# Designing a minibinder for an Aspergillaceae integral membrane protein

The surface covered by this 72-residue minibinder was a largely helical face of an integral membrane protein from Aspergillaceae. Much of it was aliphatic or aromatic, with polar and charged side chains along some helices and in an adjoining loop. The binder laid two helices across it.

Target sequence: MASGLFTDYRKPLLLTPLLTSTGTLMYAGCEALFYSAFTHSPIRAESNALLPRWFQRVFDRNIYLLVGLNMVTISTATAVLTLPNVSEVIVSKGSRKLFLSGLIGTCAHFVFAPTMLGIIENITSDRFGNCTEHMKHWLRVHYIRFIVADVPAWLAYIGGVLTTFAL

Starting binder sequence: LAEAFLAWFRGMVDALERKYRDALYDYEHGDHGDRYARYVRVNERNWKKMKRIYDLMAEFFSSFYGALGLPM

Here is the predicted structure of the unmutated complex.
């Protein structure tokens, strides 16, 4: 009989940052695809009128999905790095830096939050008009965040898991 | 790291509260129209939303690390 009862949580815990960060990437990709449609002809003019209320509704509801995924990523990656039984495994396998890099990248995502909230404010308040131009700005910052933080974090978690399980 | 992240996030929530209160003060003491009133309401909504998210995250991290026997 294997001793799985004493180690059952370690594999799920090691895998979870990868799984939830994959969900974060898919969500970010879907945002880019769907929101960019508002900025293109033929619907751009109509979108300027629609975006204030539509995007407010989207933000109010969808922010919890993004936060939920990242909350689980941050908490489980931190636990991987700090629980003695798991931390010794990643040190032994040489994967600790990859999980740490992933966590840093996941947290770095939120450094963009004040900037993104300001752009969301400009869209949802319709304070300056031309909301599709503000949506383009949001998408540009979103792409920068995706490349600088989200993808690097995801790749680090991939590397961490592959190295830990010797795949 | 979770404690430091929450502290950073709280700082952002506090900044949003101040932004809202400044906007509300300007609206009440200035000659502003309906578009500025909408701006004030959006600031209030964003602040309250981020405060609620902070509270949820703080509760989740406290419960999760408590169950694992780790400091937050």
């Amino acid at each position: 009989m294997a001793s799985g009862l004493f180690t059952d949580y370690r594999k799920p815990l090691l895998l979870t940052p990868l799984l939830t960060s994959t969900g974060t990437l898919m969500y970010a990709g879907c945002e880019a695809l769907f929101y960019s449609a508002f900025t293109h002809s033929p619907i751009r003019a109509e979108s300027n009128a629609l975006l204030p209320r539509w995007f407010q509704r989207v933000f109010d509801r969808n922010i919890y999905l993004l936060v939920g995924l990242n909350m689980v990523t941050i908490s489980t990656a931190t636990a991987v790095l700090t629980l003695p039984n798991v931390s010794e495994v990643i040190v032994s396998k040489g994967s600790r830096k990859l999980f740490l890099s992933g966590l840093i990248g996941t947290c770095a995502h939120f450094v963009f939050a004040p900037t993104m909230l300001g752009i969301i404010e400009n869209i949802t308040s319709d304070r300056f008009g031309n909301c599709t131009e503000h949506m383009k700005h949001w998408l540009r910052v979103h792409y920068i965040r995706f490349i600088v933080a989200d993808v690097p974090a995801w790749l680090a978690y991939i590397g961490g898991v592959l190295t830990t399980f010797a795949l | 790291l979770a404690e430091a992240f929450l502290a950073w996030f709280r700082g952002m929530v506090d900044a949003l509260e101040r932004k809202y209160r400044d906007a509300l003060y300007d609206y009440e003491h200035g000659d502003h129209g309906d578009r500025y009133a909408r701006y004030v309401r959006v600031n209030e909504r964003n602040w309250k939303k981020m405060k609620r998210i902070y509270d949820l995250m703080a509760e989740f991290f406290s419960s999760f690390y408590g169950a694992l026997g780790l400091p937050m």

All structures, and the effect of every swap, were inferred by computation rather than measured. Each variant was made from the running best and compared with it.

## 1. F5E+R35W

With F5E+R35W, the binder was predicted to grip the target far worse, so the starting design stayed. Binder Phe5 had rested against target Ile74, Cys107 and Phe110. Glutamate lost Cys107 and put a charge in this nonpolar patch, a likely penalty. Binder Trp35 still touched target Arg127 but lacked arginine's hydrogen bond to the Asp126 backbone, so either swap may have contributed.

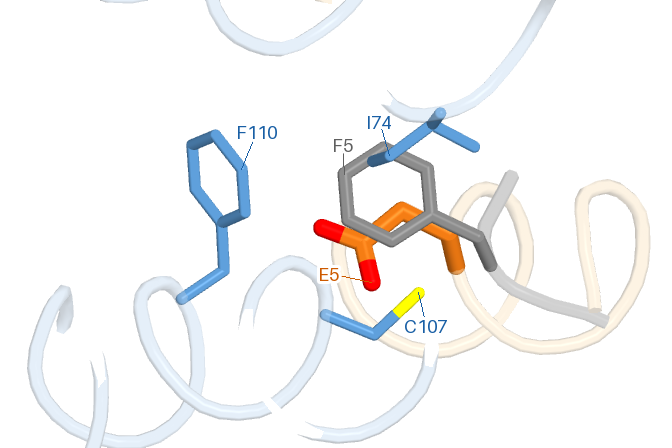
F5E beside target Ile74, Cys107 and Phe110, with the old side chain gray, the new one orange and target residues blue. Each close-up shows one of several predicted models, with close polar atoms joined by dashes; some don't hold up in repeat predictions, and the text doesn't count them.

## 2. N43L+K49L

The N43L+K49L form gripped the target more tightly in the prediction and became the running best. Binder Leu43 settled against target Glu121, which asparagine had only grazed. Binder Lys49 had lain against target Asp60, whereas leucine met Phe59, Ile63 and Tyr64. Added nonpolar packing could explain the gain, though neither swap was tested alone.

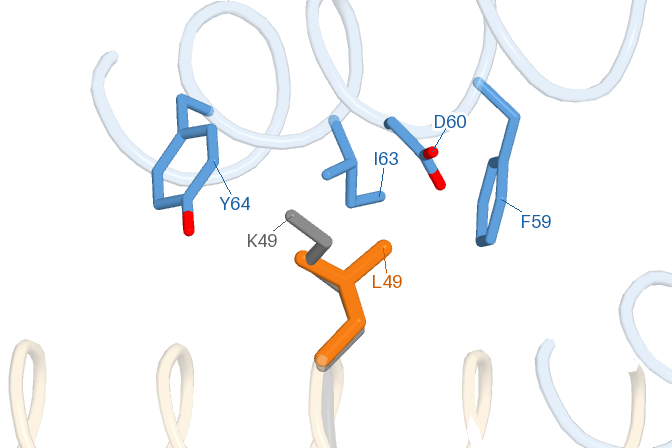
K49L among target Phe59, Asp60, Ile63 and Tyr64.

## 3. W8Y+L16R+I53L

The W8Y+L16R+I53L variant's predicted binding outperformed the running best, and all three swaps were carried forward. Binder Tyr8 gave up tryptophan's contacts with target Val111 and Pro114, but stayed on Phe110 and hydrogen-bonded to its backbone. Where leucine had scarcely reached, binder Arg16 lay along target Leu117 and formed a salt bridge with Glu121. Arginine's long stem and charged tip plausibly suited that boundary between nonpolar and acidic surface. Binder Leu53 kept isoleucine's partners.

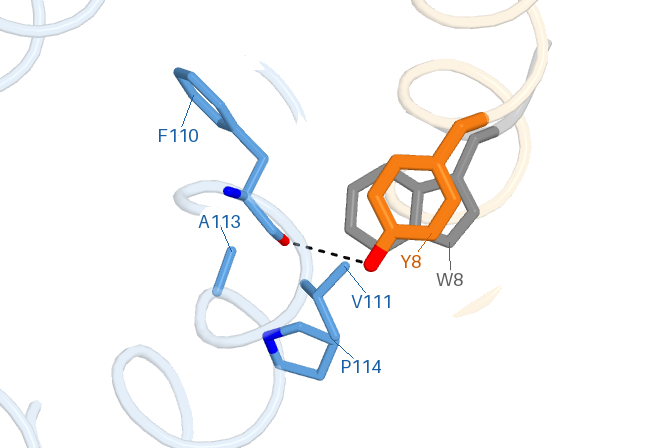
W8Y next to target Phe110, Val111, Ala113 and Pro114.

## 4. F60L+F61Y

This binder carried F60L+F61Y, which underperformed the running best in modelled binding and was dropped. Binder Leu60 remained on target Met71 with a smaller side chain. Binder Tyr61 hydrogen-bonded to the Met71 backbone but lost phenylalanine's contact with target Ile74, and binder Leu56 came off target Tyr64. The new hydrogen bond apparently did not repay the lost packing.

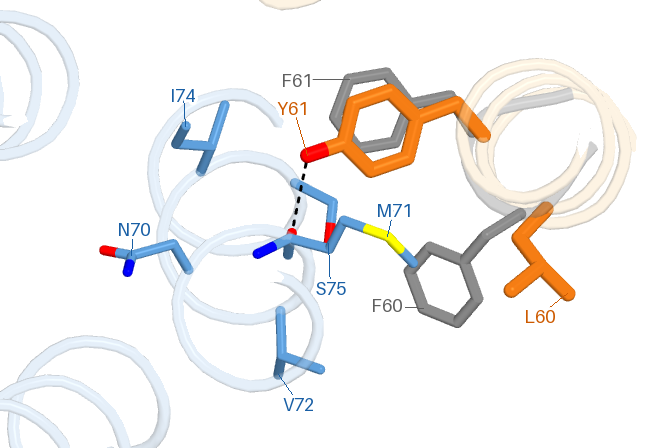
F60L+F61Y around target Met71, Val72, Ile74 and Ser75.

## 5. L49K+L53I+Y65F

With L49K+L53I+Y65F, the computed grip was about the same, and the running best stood. Binder Lys49 traded contact with target Tyr64 for a salt bridge to Asp60, while binder Ile53 kept the same neighbours. Binder Phe65 lost the hydrogen bond to the target's Ser75 backbone but still leaned on Ser75 and Thr78, suggesting that the hydroxyl was dispensable.

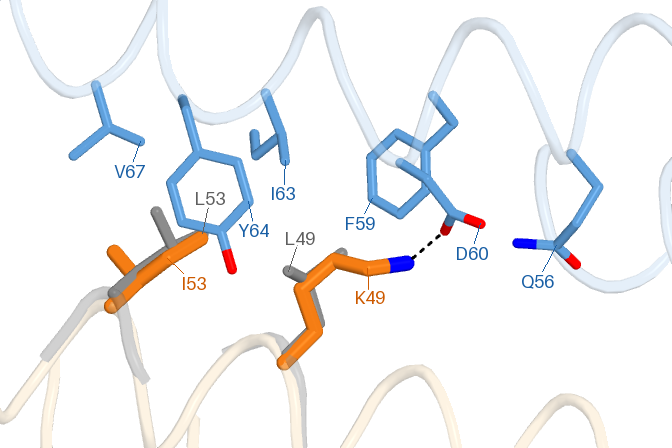
L49K+L53I facing target Phe59, Asp60, Ile63, Tyr64 and Val67.

## 6. V42S+L49R

The V42S+L49R form was predicted to hold the target less tightly and was set aside. Binder Ser42 hydrogen-bonded to target Thr124 but lost valine's packing against Glu121. Binder Arg49 left target Tyr64 and paired with Asp60. Elsewhere, binder Phe5 lost target Cys107 and binder Arg16 lost target Leu117, so the new polar links may have come at the expense of the wider fit.

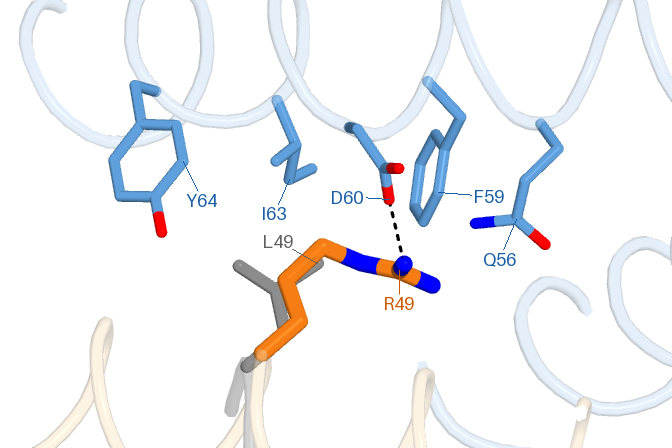
L49R with target Gln56, Phe59, Asp60, Ile63 and Tyr64.

## 7. F5L+V42L+R52E

The F5L+V42L+R52E variant's modelled binding fell short of the running best, and it was not kept. Binder Leu5 touched target Phe110 but no longer Ile74 or Cys107, suggesting that it was too small for the patch. The larger binder Leu42 moved off target Glu121 toward Gln56 and Thr124. Binder Glu52 gained a hydrogen bond to target Tyr64, seemingly too little to compensate.

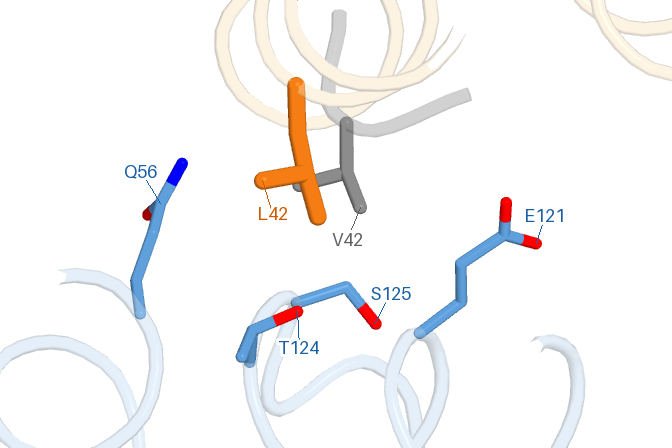
V42L near target Gln56, Glu121, Thr124 and Ser125.

## 8. V42N+Y65H

With V42N+Y65H, the binder was expected to grip worse, and both swaps were discarded. Like serine, binder Asn42 exchanged packing against target Glu121 for a hydrogen bond to Thr124. Binder His65 still touched target Ser75 but lost the backbone hydrogen bond there and the contact with Thr78. Reduced packing at either position could account for the decline.

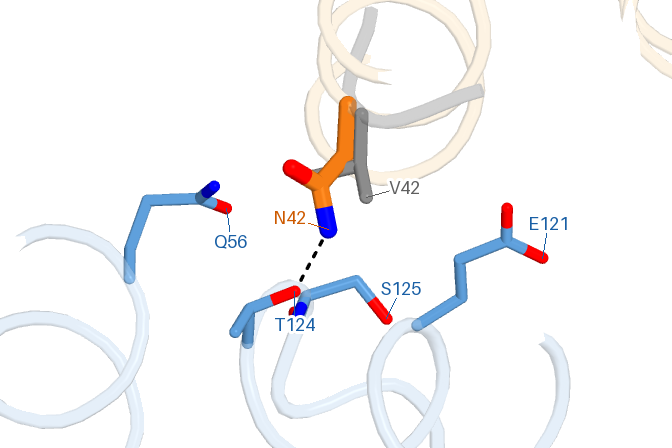
V42N beside target Gln56, Glu121, Thr124 and Ser125.

## 9. L43S+M50F+L53I

The L43S+M50F+L53I form bound less tightly in the prediction and went no further. Binder Ser43 hardly reached target Glu121, and the neighbouring Val42 lost that contact too. Binder Phe50 kept target Leu117 and added Phe59, while binder Ile53 sat as leucine had. Looser packing around Glu121 was a possible cause, though it was not isolated.

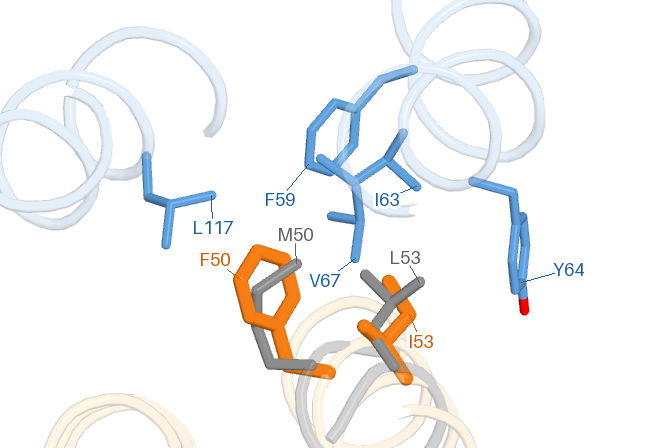
M50F+L53I against target Phe59, Ile63, Tyr64, Val67 and Leu117.

## 10. R45S+L49D+F64Y

Carrying R45S+L49D+F64Y, the binder fell far below the running best in predicted binding, and the swaps were dropped. Binder Ser45 lost arginine's salt bridge to target Asp60. Binder Asp49 hydrogen-bonded to target Tyr64 but abandoned leucine's nonpolar packing and brought a negative charge close to Asp60. Replacing attraction with repulsion was probably costly. Binder Tyr64 also lost contact with target Thr76.

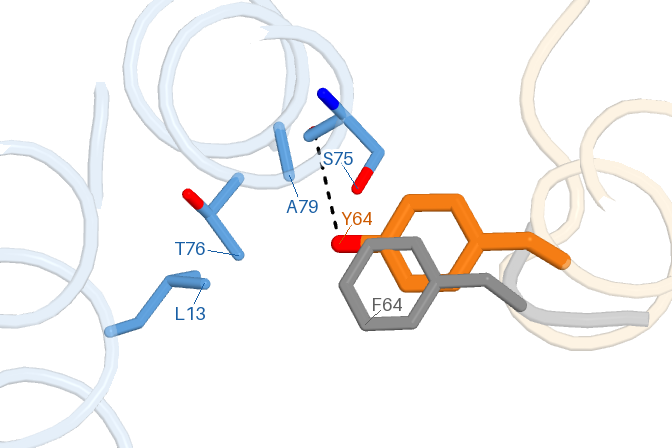
F64Y near target Leu13, Ser75, Thr76 and Ala79.

## 11. R21Y+L49K

With R21Y+L49K, the modelled grip was about the same, leaving the running best in place. Binder position 21 made no lasting contact with the target as either residue. Binder Lys49 again swapped target Tyr64 for a salt bridge to Asp60 while keeping Phe59 and Ile63. Leucine and lysine thus looked like comparable options, which cautions against crediting K49L alone for the gain in variant 2.

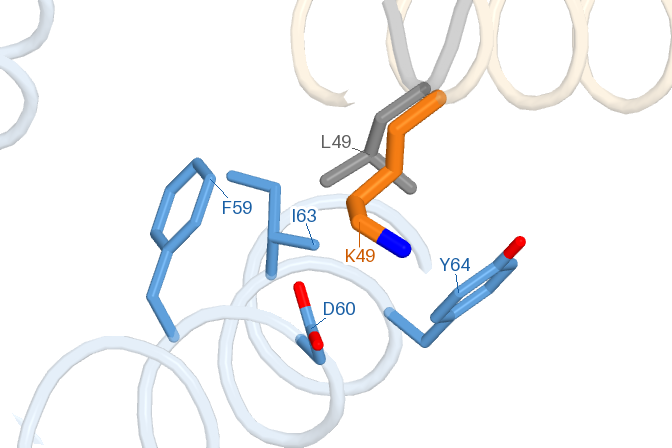
L49K among target Phe59, Asp60, Ile63 and Tyr64.

## 12. R16F+L56Y

The R16F+L56Y form was computed to grip less tightly and was not adopted. Binder Phe16 stayed on target Leu117 but could not form the salt bridge with Glu121, which also lost its hydrogen bond from binder Asn46. Binder Tyr56 spread beyond target Tyr64 to Val67, Gly68 and Met71. That broader contact apparently did not make up for the losses around Glu121.

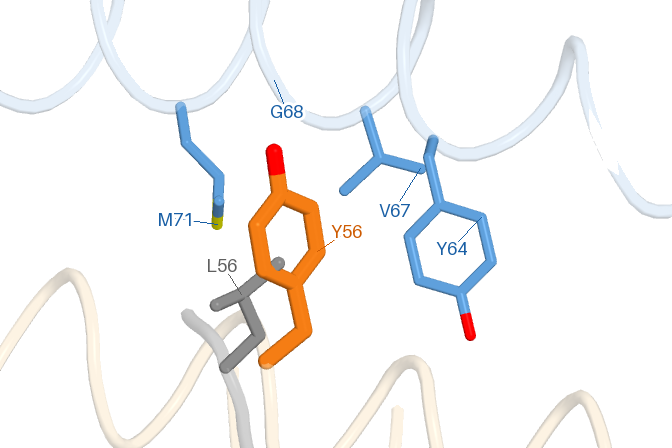
L56Y over target Tyr64, Val67, Gly68 and Met71.

## 13. R35N+Y36Q

The R35N+Y36Q variant's predicted binding paralleled the running best, which was retained. Binder Asn35 gave up arginine's contact with target Arg127, and binder position 36 only brushed that residue before and after. These contacts with the target's loop seemed to contribute little.

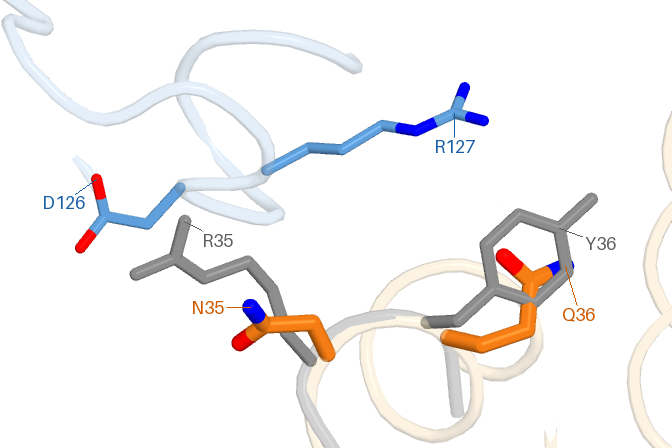
R35N+Y36Q by target Asp126 and Arg127.

## 14. Y8D+R38Q+M50K

This binder carried Y8D+R38Q+M50K, which trailed the running best by a wide margin in computed binding and was discarded. Binder Asp8 lost hold of target Phe110, and nearby binder Met12 came off target Ala113 and Pro114. Binder Gln38 lacked arginine's hydrogen bonds to the backbone of target Thr124 and Ser125. Binder Lys50 still touched target Leu117, but placed a charge against a nonpolar side chain. Any of these changes could have contributed.

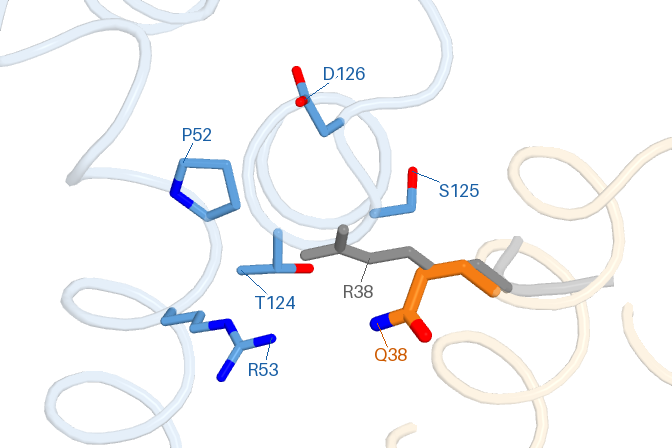
R38Q with target Pro52, Arg53, Thr124, Ser125 and Asp126.

## 15. L43V+L70N

With L43V+L70N, the binder was predicted to grip about as well, and neither swap was kept. Binder Val43 only skimmed target Glu121. In the binder's tail, Asn70 lost leucine's contacts with target Ala79 and Leu83. Binder Tyr65 and Leu68 picked up those respective partners, which may have cushioned the loss.

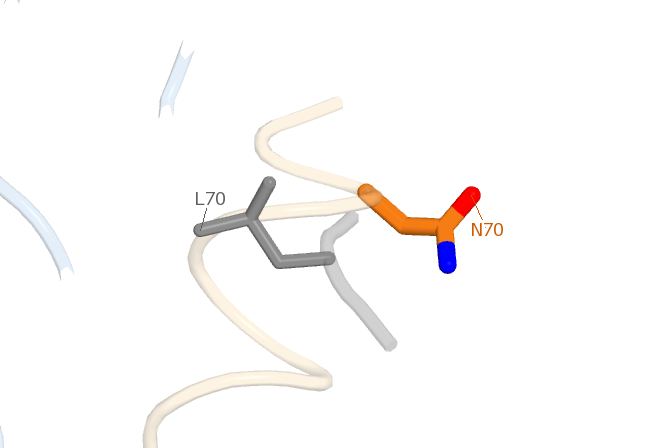
L70N, with the old binder laid onto the new pose and no target residue close enough to be drawn.

## 16. Y8R+R45K+M50F

The Y8R+R45K+M50F form held the target about as tightly in the prediction, so the running best was unchanged. Binder Arg8 lost tyrosine's contacts with target Phe110. Binder Lys45 preserved the salt bridge to target Asp60, and binder Phe50 reached target Phe59 and Ile63 as well as Leu117. Either the added packing offset the loss, or Tyr8 mattered less than its contacts suggested.

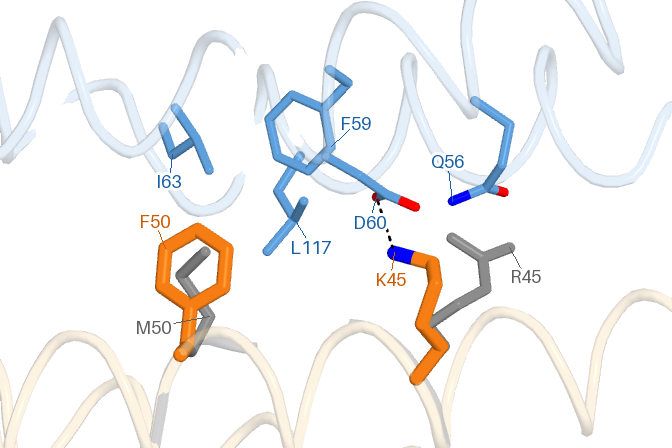
R45K+M50F beside target Gln56, Phe59, Asp60, Ile63 and Leu117.

## 17. L1F+R35H

The L1F+R35H variant's modelled binding greatly underperformed the running best, and it was dropped. Binder Phe1 kept target Leu103 and added Cys107. Binder His35 left target Arg127 and only grazed Ser125 and Asp126. The contacts did not explain so large a fall, since losing Arg127 had been tolerated in variant 13.

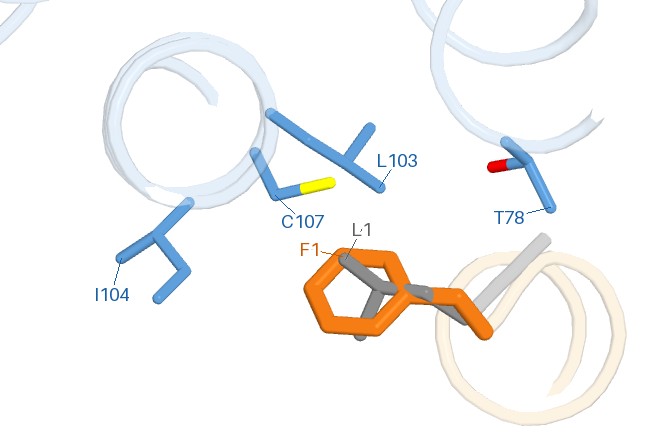
L1F near target Thr78, Leu103, Ile104 and Cys107.

## 18. L1M+A2S

Carrying L1M+A2S, the binder outperformed the running best in predicted binding and replaced it. Binder Met1 reached target Cys107 as well as Leu103, while binder Ser2, like alanine, scarcely met target Ile74 and Thr78. Binder Met57 also regained target Val67. Flexible methionine may have fitted this patch well, but phenylalanine had touched the same residues, so reaching Cys107 was not a sufficient explanation.

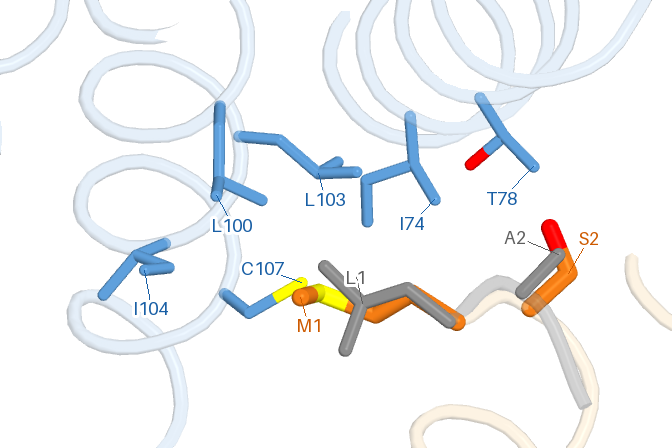
L1M+A2S alongside target Ile74, Thr78, Leu103 and Cys107.

## The resulting design and what the target wants

The overall best was variant 18, which carried L1M+A2S+W8Y+L16R+N43L+K49L+I53L. It was predicted to bind far better than the starting design, with a confidently modelled interface.

Final binder sequence: MSEAFLAYFRGMVDARERKYRDALYDYEHGDHGDRYARYVRVLERNWKLMKRLYDLMAEFFSSFYGALGLPM

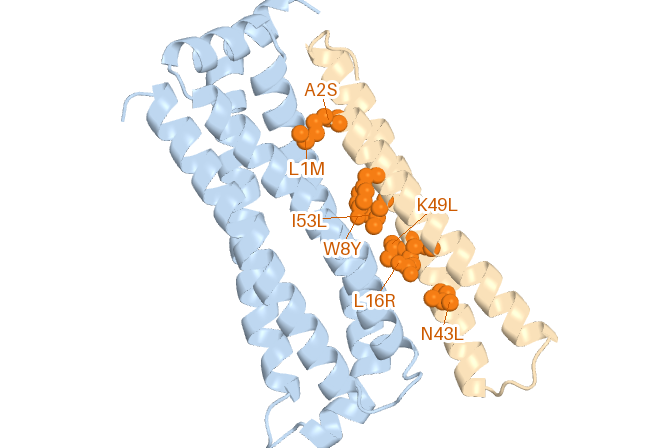
The whole final complex, with the target pale blue, the binder pale orange and side chains that differ from the start as orange spheres.

The predictions favored broad nonpolar packing bordered by complementary charges, although every preference was inferred from swaps made in groups. At the binder's N-terminal end, they favored Met1 and Phe5 over the patch formed by target Ile74, Leu103, Cys107 and Phe110, with binder Tyr8 and Met12 continuing along the target helix. On the second helix, binder Met50 covered target Leu117. Binder Leu53, Leu56, Met57, Phe60, Phe61, Phe64 and Tyr65 formed a hydrophobic strip running from target Ile63 to Thr78.

Around target Glu121, the predictions favored arginine at binder position 16, valine at 42 and an aliphatic residue at 43, with binder Arg38 bonding to the nearby target backbone. Near target Asp60, they favored arginine or lysine at binder position 45 and leucine or lysine at 49.

Variants predicted to bind worse included those that placed an acid beside target Asp60, removed the salt bridge at binder position 16, put charges at binder positions 5 or 50, replaced binder Val42, or set a ring at binder position 35. New hydrogen bonds gained at the cost of packing often came with weaker predicted binding.